Nanobody edits against the CPCC domain protein from Stappiaceae

The target is a cysteine-rich CPCC domain-containing protein from Stappiaceae, possibly one domain of a longer chain. The binder is a nanobody (VHH). Structures and changes in binding here are a computational model's predictions; none of them has been observed in an experiment. Residues are numbered sequentially along each chain as shown.

Target sequence: MNRQTACKCCGYNTIGPEGDDSYEICPVCFWEADPVQNANPEFAGGANVPSPDEARRTFSAIGACEPRFLEQVRMPHFTEFPENN

Starting design: QVQLVESGGGPVEAGGSLRLSCAASGRTDDILAMAWFRQAPGKEREFLSVLLISTDFVSIADSVKGRFTMSRDPAKITVYLQMNGLKPEDTAVYYCAAKVRVGPGVMRNDDAVDDWGQGTQVTVSS

Backbone model:
Amino acid sequence: MNRQTACKCCGYNTIGPEGDDSYEICPVCFWEADPVQNANPEFAGGANVPSPDEARRTFSAIGACEPRFLEQVRMPHFTEFPENN
Amino acid sequence: QVQLVESGGGPVEAGGSLRLSCAASGRTDDILAMAWFRQAPGKEREFLSVLLISTDFVSIADSVKGRFTMSRDPAKITVYLQMNGLKPEDTAVYYCAAKVRVGPGVMRNDDAVDDWGQGTQVTVSS
């Protein structure tokens, strides 16, 4: 298990190789990898309150998938950038 | 594209207050968030605050928390930066910024901003 995969919210490589259905929480944006939500961009109310589309908009603005996680998120590490994985 | 026009800058004595305004025009329906930055001479541009349009959530940078607040006009895309307890080190050009696109990057990093205003000068005298 050597490659990280992209979080569907923030796009950084923070999720293990099991990917979209791992239920891992991205440390950069705090999106939980829920396979139903990851496959359905408008689906709210899964493991995450917002839909993937809502979460992506919020992340682009403030750096977290929801405001309530803003003090828990972190900047991505160099290896987590898409071009460095 | 969004056009942003700042106003309300100018000279002010230390300890004083100013309220900056930024009016947005153009394709304003697509705005995700608006933010304030500033740049002092010889320094990098500094993030100050962001307001998320969908929820009116506001985050303020630690360096100005307690002195600066951000708000918006509920009827239109005009945002305000209320600056209290001003110090000479607050002297800078203050910029309004808008995020329209989902990614790339996060708005608090200035290279991820989609549209900038021209800036307004704030000069705090001792």
């Amino acid at each position: 298990m050597n490659r990280q995969t992209a979080c569907k919210c923030c796009g950084y490589n923070t999720i293990g190789p099991e990917g979209d259905d791992s239920y891992e929480i991205c440390p950069v944006c705090f999106w939980e990898a829920d396979p139903v939500q990851n496959a359905n961009p408008e689906f709210a109310g899964g493991a995450n309150v917002p839909s993937p589309d809502e979460a992506r908009r919020t992340f682009s603005a403030i750096g977290a998938c929801e405001p309530r996680f803003l003090e828990q998120v972190r900047m991505p590490h160099f290896t987590e950038f898409p071009e460095n994985n | 594209q969004v056009q942003l026009v700042e106003s309300g800058g100018g000279p002010v004595e230390a300890g004083g207050s100013l309220r900056l305004s930024c009016a947005a025009s153009g394709r304003t329906d697509d705005i995700l968030a608006m933010a304030w930055f500033r740049q002092a001479p010889g320094k990098e541009r500094e993030f100050l605050s962001v307001l998320l349009i969908s929820t009116d959530f506001v985050s303020i940078a630690d360096s100005v928390k307690g002195r600066f607040t951000m708000s918006r006009d509920p009827a239109k895309i005009t945002v305000y930066l209320q600056m209290n307890g001003l110090k000479p080190e607050d002297t800078a050009v203050y910029y309004c910024a808008a995020k329209v696109r989902v990614g790339p990057g996060v708005m608090r990093n200035d290279d991820a901003v989609d549209d900038w205003g021209q800036g307004t000068q704030v000069t705090v005298s001792s």

In the starting design, all three CDRs are modelled against a helix of the target, roughly E54 to I62, and the residues just after it. From CDR1, L32 packs on target R57 and A33 on A61. From CDR2, V50 packs on I62, while F57 sits on a greasy patch of I62, P67 and L70. CDR3 covers the middle of the helix: K99 packs on S60, V102 on R56 and R57, and V106 on F59, I62 and G63. G103 hydrogen-bonds to S60 through its backbone, and M107 pairs with S60 backbone to backbone while packing on A61.

The first candidate carries L32I in CDR1, a swap between two greasy side chains of the same size. Computed binding goes down sharply, and the starting design stays the best design so far. L32 packs on target R57, but with I32 the model finds no dependable placement for the complex, so there are no new contacts to compare. So similar a side chain gives no obvious reason for the drop.

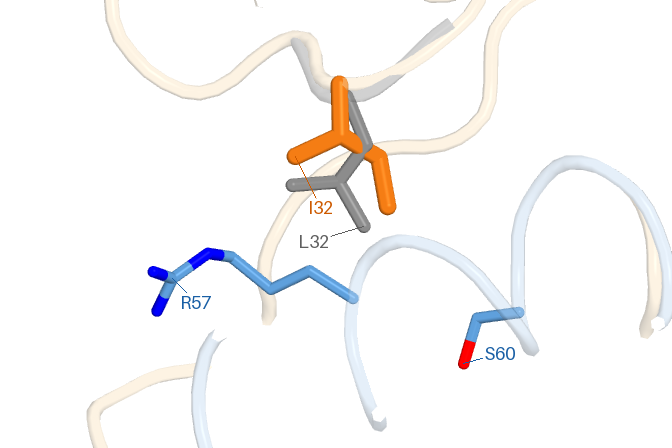
Close-up of L32I laid onto the earlier pose, with the old side chain gray, the new one orange and target residues R57 and S60 blue. Here and below, any dashes link polar atoms that lie close in one sampled model; the text follows the consensus of the predictions, so the two can differ.

The next candidate has the edit R101T in CDR3. Predicted affinity increases clearly, so T101 is carried forward. Neither side chain does more than graze target S60. The changes lie nearby: binder R108 gains a backbone-to-backbone hydrogen bond with A61 and packs on I62, while A33 loses its packing on A61 and F57 its packing on I62. One plausible reason is charge, since R101 places a positive group near a helix that already carries R56 and R57.

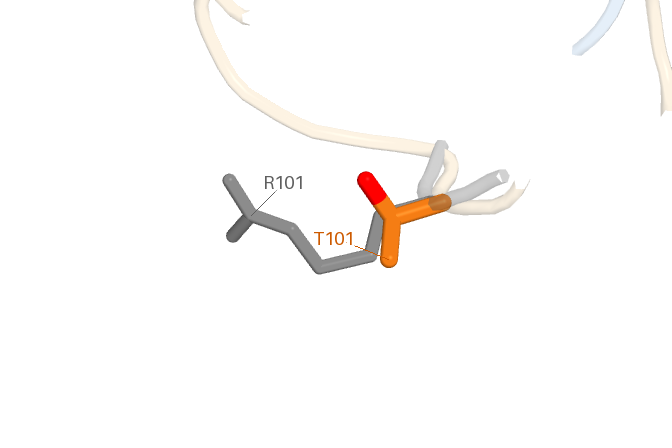
Close-up of R101T; no target residue is close enough to be drawn.

L32I comes up again, this time alongside T101. Here the edit is predicted to be helpful, by a clear margin, and I32 joins the best design so far. I32 packs on target R57 just as L32 does. The contacts therefore don't explain the gain, nor why the same edit fails in the starting design. The result may depend on the neighboring residue 101, or the prediction may simply be unsteady here.

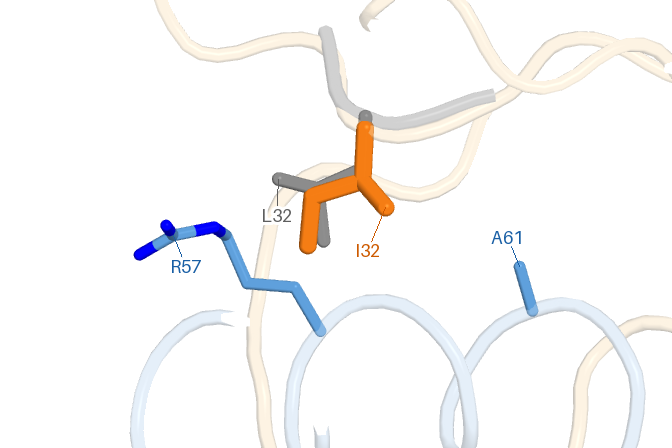
Close-up of L32I, with target residues R57 and A61.

Another candidate carries N109L, late in CDR3. The edit is predicted to be very harmful and is dropped. N109 only grazes target M75, and with L109 the model no longer settles on a reliable pose. So slight a contact can't account for the loss; trading a polar side chain for a greasy one may disturb the loop itself.

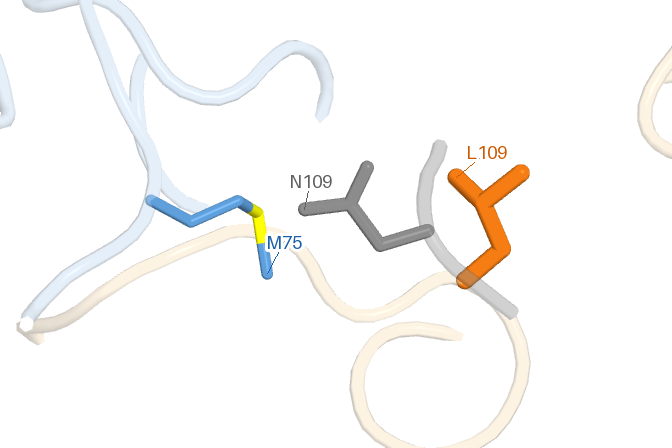
Close-up of N109L laid onto the earlier pose, with target residue M75.

With R108Q, computed binding stays about level, and the best design so far keeps R108. Q108 holds both of the arginine's contacts, the backbone-to-backbone hydrogen bond with target A61 and the packing on I62. The backbone hydrogen bond from G103 to S60 disappears, yet at no clear predicted cost. The charge at 108 seems unnecessary, as the uncharged glutamine makes the same contacts.

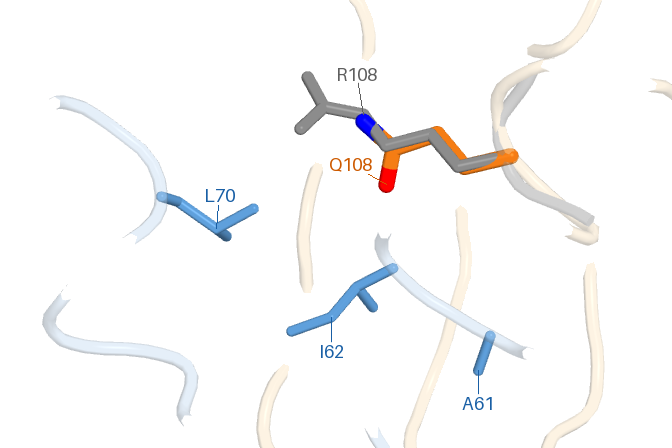
Close-up of R108Q, with target residues A61, I62 and L70.

F57I, in CDR2, replaces an aromatic ring with a smaller, branched side chain. Predicted affinity decreases severely, and F57 stays. In the best design so far F57 packs on target P67 and L70; I57 reaches only P67. V50 and L52 also lose their packing on I62, and V102 its packing on R57, while T55 gains a contact with E54. Isoleucine is probably too small to fill the space the ring occupies.

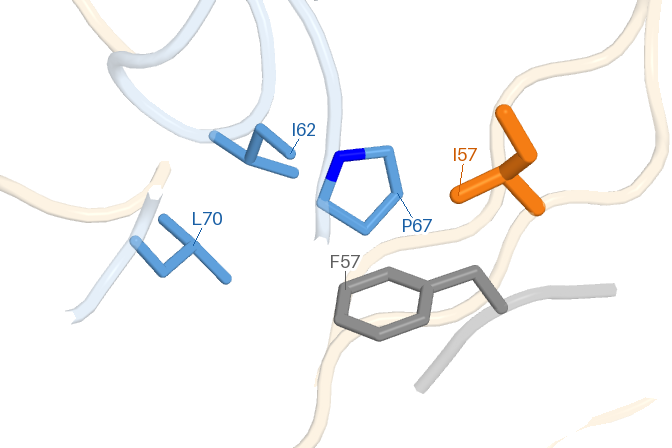
Close-up of F57I, with target residues I62, P67 and L70.

At position 102 in CDR3, the edit V102F goes the other way, from small to large. It is predicted to be highly harmful, and V102 is kept. F102 still packs on target R56 and R57, but V50 loses I62 and G103 loses its backbone hydrogen bond to S60. The larger ring may push its surroundings out of place, even though its own contacts survive.

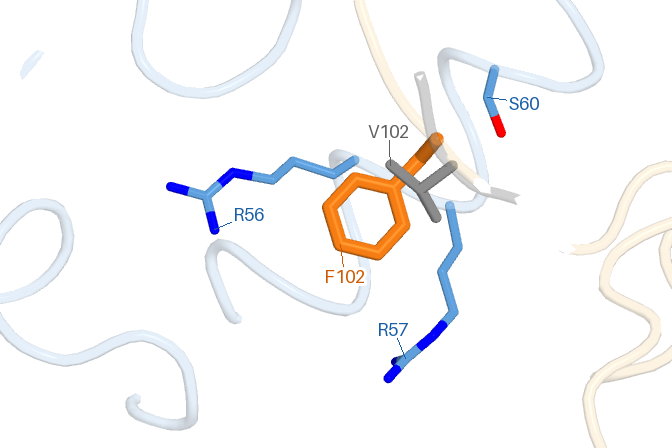
Close-up of V102F, with target residues R56, R57 and S60.

The next candidate combines A33G in CDR1 with P104R and G105K in CDR3. Computed binding goes up clearly, and all three edits are carried forward. G33, like A33, merely grazes target A61, and K105 touches S60 as lightly as G105 did. R104 is where the contacts change: P104 has no steady partner, whereas R104 packs on G11, Y12 and P82, hydrogen-bonds to Y12 through its backbone and forms a salt bridge with E83. L52 gives up its packing on I62. The new contacts point to R104, but the edits arrive together and the gain can't be assigned to one of them.

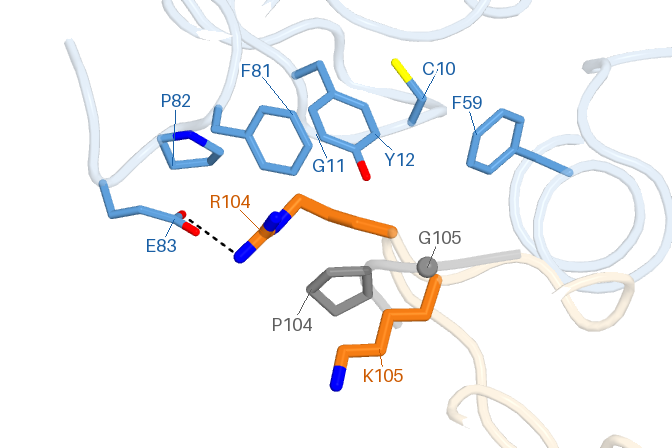
Close-up of P104R and G105K, with target residues C10, G11, Y12, F59, F81, P82 and E83.

T101R puts the starting design's arginine back at position 101. Predicted affinity decreases severely, and T101 stays. The threonine only grazes target S60, and with R101 the model gives no trustworthy pose. This agrees with the earlier gain from R101T, and the same inference fits: another positive charge is unwelcome near R56 and R57.

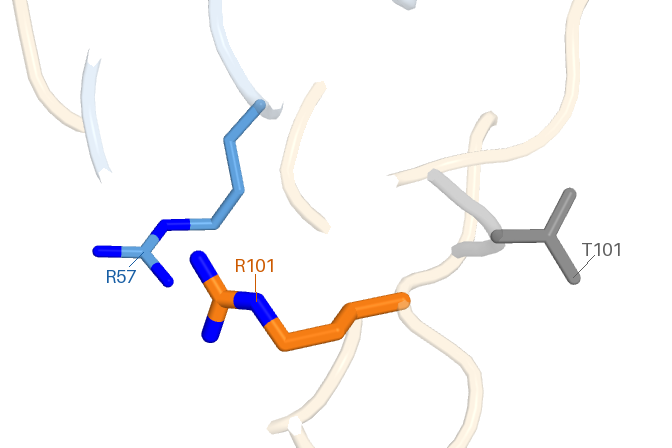
Close-up of T101R laid onto the earlier pose, with target residue R57.

The edit G103N gives a side chain to a glycine in the middle of CDR3. It is predicted to be severely harmful and is dropped. G103 hydrogen-bonds to target S60 through its backbone; with N103 no reliable pose emerges. Losing that bond is an incomplete explanation, since R108Q loses it too without clear harm. More likely, there is no room here for a side chain.

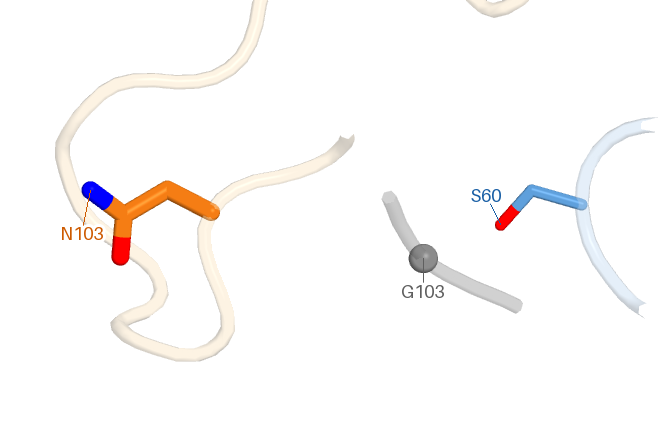
Close-up of G103N laid onto the earlier pose, with target residue S60.

In CDR2, S54L replaces a small polar residue with a larger greasy one. Computed binding falls steeply, and the best design so far keeps S54. Binder S54 hydrogen-bonds to target E54, while L54 finds no lasting partner. The whole pose shifts, and R104 loses its packing on G11. Leucine can't hydrogen-bond through its side chain, so it leaves the charged E54 unanswered.

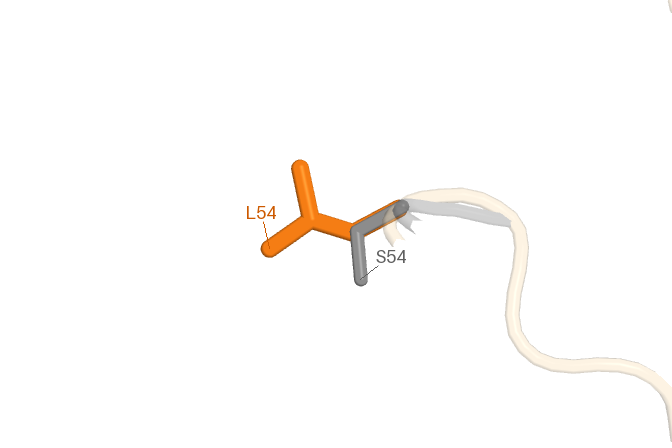
Close-up of S54L, with the old binder laid onto the new pose; no target residue is close enough to be drawn.

The candidate with K105S tests one of the residues that arrived with R104. The edit is predicted to be harmless, with binding about level, and K105 stays. Lysine and serine both touch target S60 only lightly, so a long charged side chain appears to add little here.

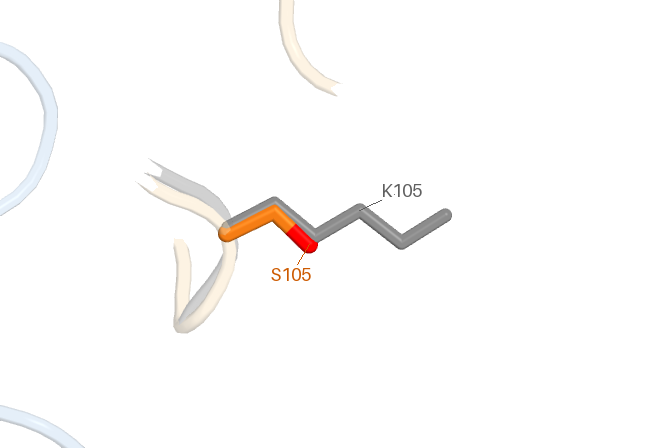
Close-up of K105S; no target residue is close enough to be drawn.

I32D, F57H and V102Q come together in the next candidate. Predicted affinity decreases drastically, and none of them is kept. D32 still packs on target R57, and Q102 on R56 and R57. H57 holds P67 and L70 but loses I62, which L52 now touches. Most contacts survive, so they explain little of the drop. All three edits make greasy positions more polar, which may be the common fault, but their effects can't be separated.

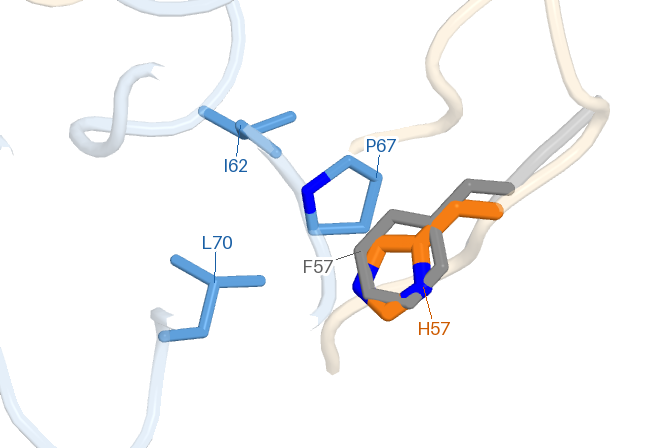
Close-up of F57H, with target residues I62, P67 and L70.

A related candidate carries I32D, F57M and V102D. Computed binding again goes down sharply, and the best design so far is unchanged. The model gives no dependable pose, so what becomes of the packing on target R56, R57, I62, P67 and L70 is unknown. Acidic residues might be expected to suit the arginines, yet any such attraction doesn't rescue this combination. Which edit does the damage remains open.

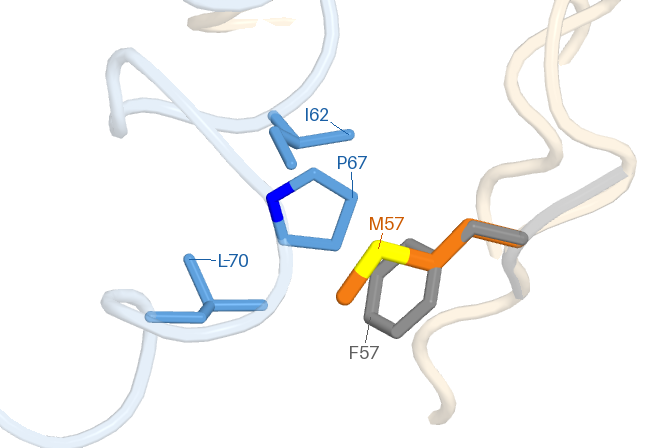
Close-up of F57M laid onto the earlier pose, with target residues I62, P67 and L70.

S59Y places a large aromatic side chain at the edge of CDR2. Binding is predicted to stay about the same, and S59 is kept. The serine grazes target L70, whereas Y59 packs on it properly. The extra contact brings no clear predicted gain, perhaps because F57 already covers L70.

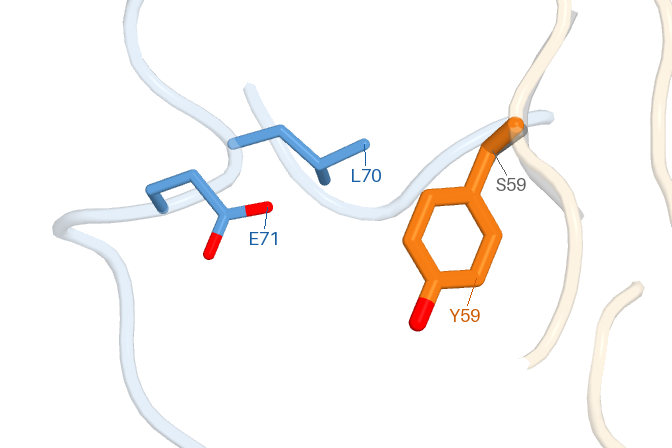
Close-up of S59Y, with target residues L70 and E71.

K99G removes a long side chain at the start of CDR3. The edit is predicted to be very harmful, and K99 stays. K99 packs on target S60; glycine has no side chain to do so, and the model no longer finds a steady pose. The lost packing is a likely cause, though glycine may also loosen the loop.

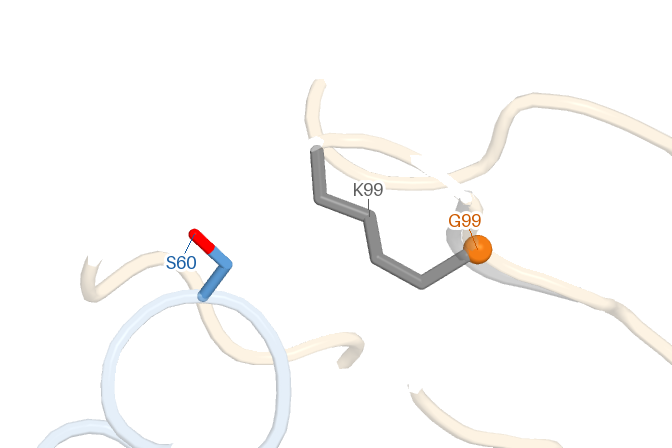
Close-up of K99G laid onto the earlier pose, with target residue S60.

Another combination joins I32V, L52F and S54G. Predicted affinity decreases severely, and all three are dropped. In the best design so far these positions meet target R57, T58 and E54 in turn; in the candidate no reliable pose remains. S54G removes the side chain that hydrogen-bonds to E54, but nothing here shows how much each edit contributes.

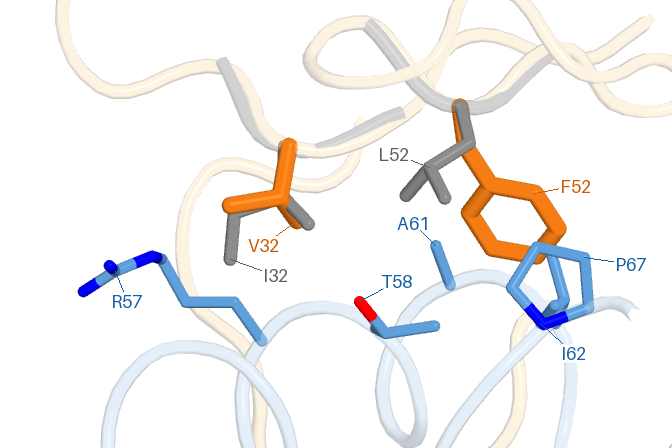
Close-up of L52F and I32V laid onto the earlier pose, with target residues R57, T58, A61, I62 and P67.

L52M exchanges one greasy side chain for a more flexible one. Computed binding drops heavily, and L52 stays. L52 packs on target T58, but M52 finds no stable contact. The pose shifts, V50 loses I62 and R104 loses G11. This spot seems to need leucine's more compact shape, as greasiness alone doesn't preserve the fit.

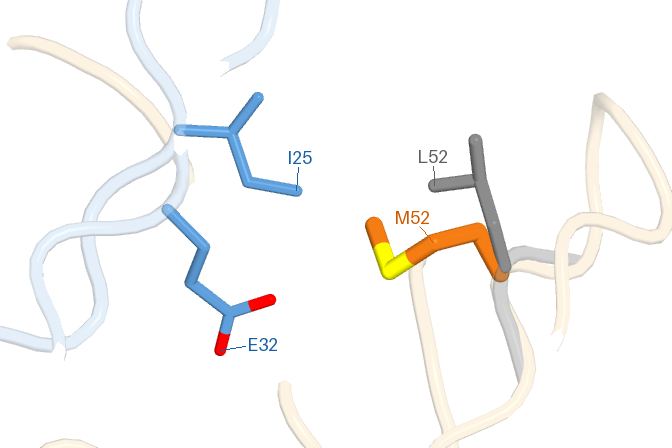
Close-up of L52M, with the old binder laid onto the new pose and target residues I25 and E32.

R104Q takes the charge away from position 104. It is predicted to be harmless, leaving binding about level, and R104 is retained. Q104 loses the salt bridge with target E83 but still packs on G11, Y12 and P82 and keeps its backbone hydrogen bond to Y12. Its side chain also hydrogen-bonds to the backbone of C10 and G11, which may make up for the lost charge pairing.

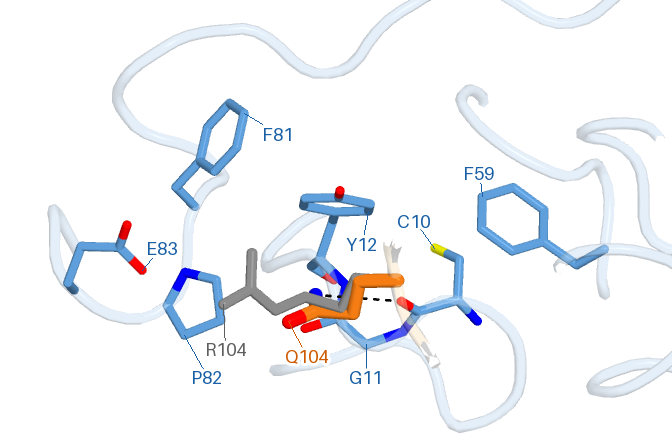
Close-up of R104Q, with target residues C10, G11, Y12, F59, F81, P82 and E83.

The overall best is therefore the design carrying L32I, A33G, R101T, P104R and G105K. Its predicted affinity is far higher than the starting design's, and its modelled interface is confident.

Final design: QVQLVESGGGPVEAGGSLRLSCAASGRTDDIIGMAWFRQAPGKEREFLSVLLISTDFVSIADSVKGRFTMSRDPAKITVYLQMNGLKPEDTAVYYCAAKVTVGRKVMRNDDAVDDWGQGTQVTVSS

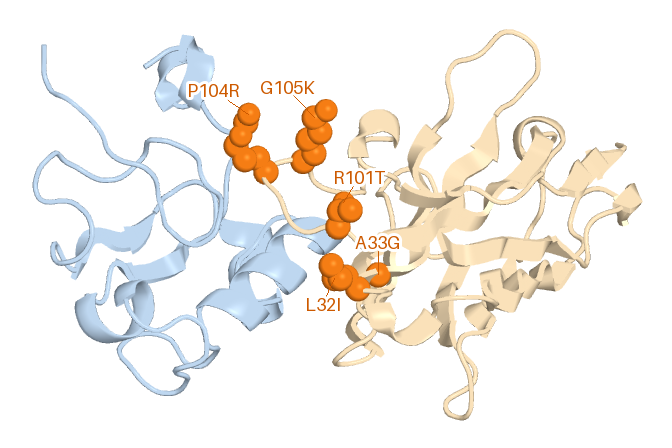
The whole final complex, target pale blue and binder pale orange, with the side chains that differ from the start as orange spheres.

For this target, the predictions favor a compact greasy core against the helix. F57 should stay aromatic and large enough to cover P67 and L70; isoleucine alone is predicted to fail there, and histidine and methionine appear only in failing combinations. L52 should stay leucine, and V102 should stay small and greasy, since phenylalanine is too much. Position 32 suits a greasy side chain over R57, with isoleucine favored only once T101 is present. V50, V106 and M107 also line this core but are never varied, so their needs are unknown.

Around the core, the predictions favor a small polar S54 facing E54, K99 over S60, and glycine at 103. N109 is also best left alone, though its contacts don't say why. Position 104 wants a long polar side chain that reaches G11, Y12 and P82; arginine and glutamine are predicted to serve about equally. Positions 59, 105 and 108 tolerate the changes tried.

What to avoid is an arginine at 101, near the target's own R56 and R57, a greasy residue at 54, and any side chain at 103. Polar or acidic replacements at 32 and 102 look risky too, but they are seen only in combinations, so that advice is less certain.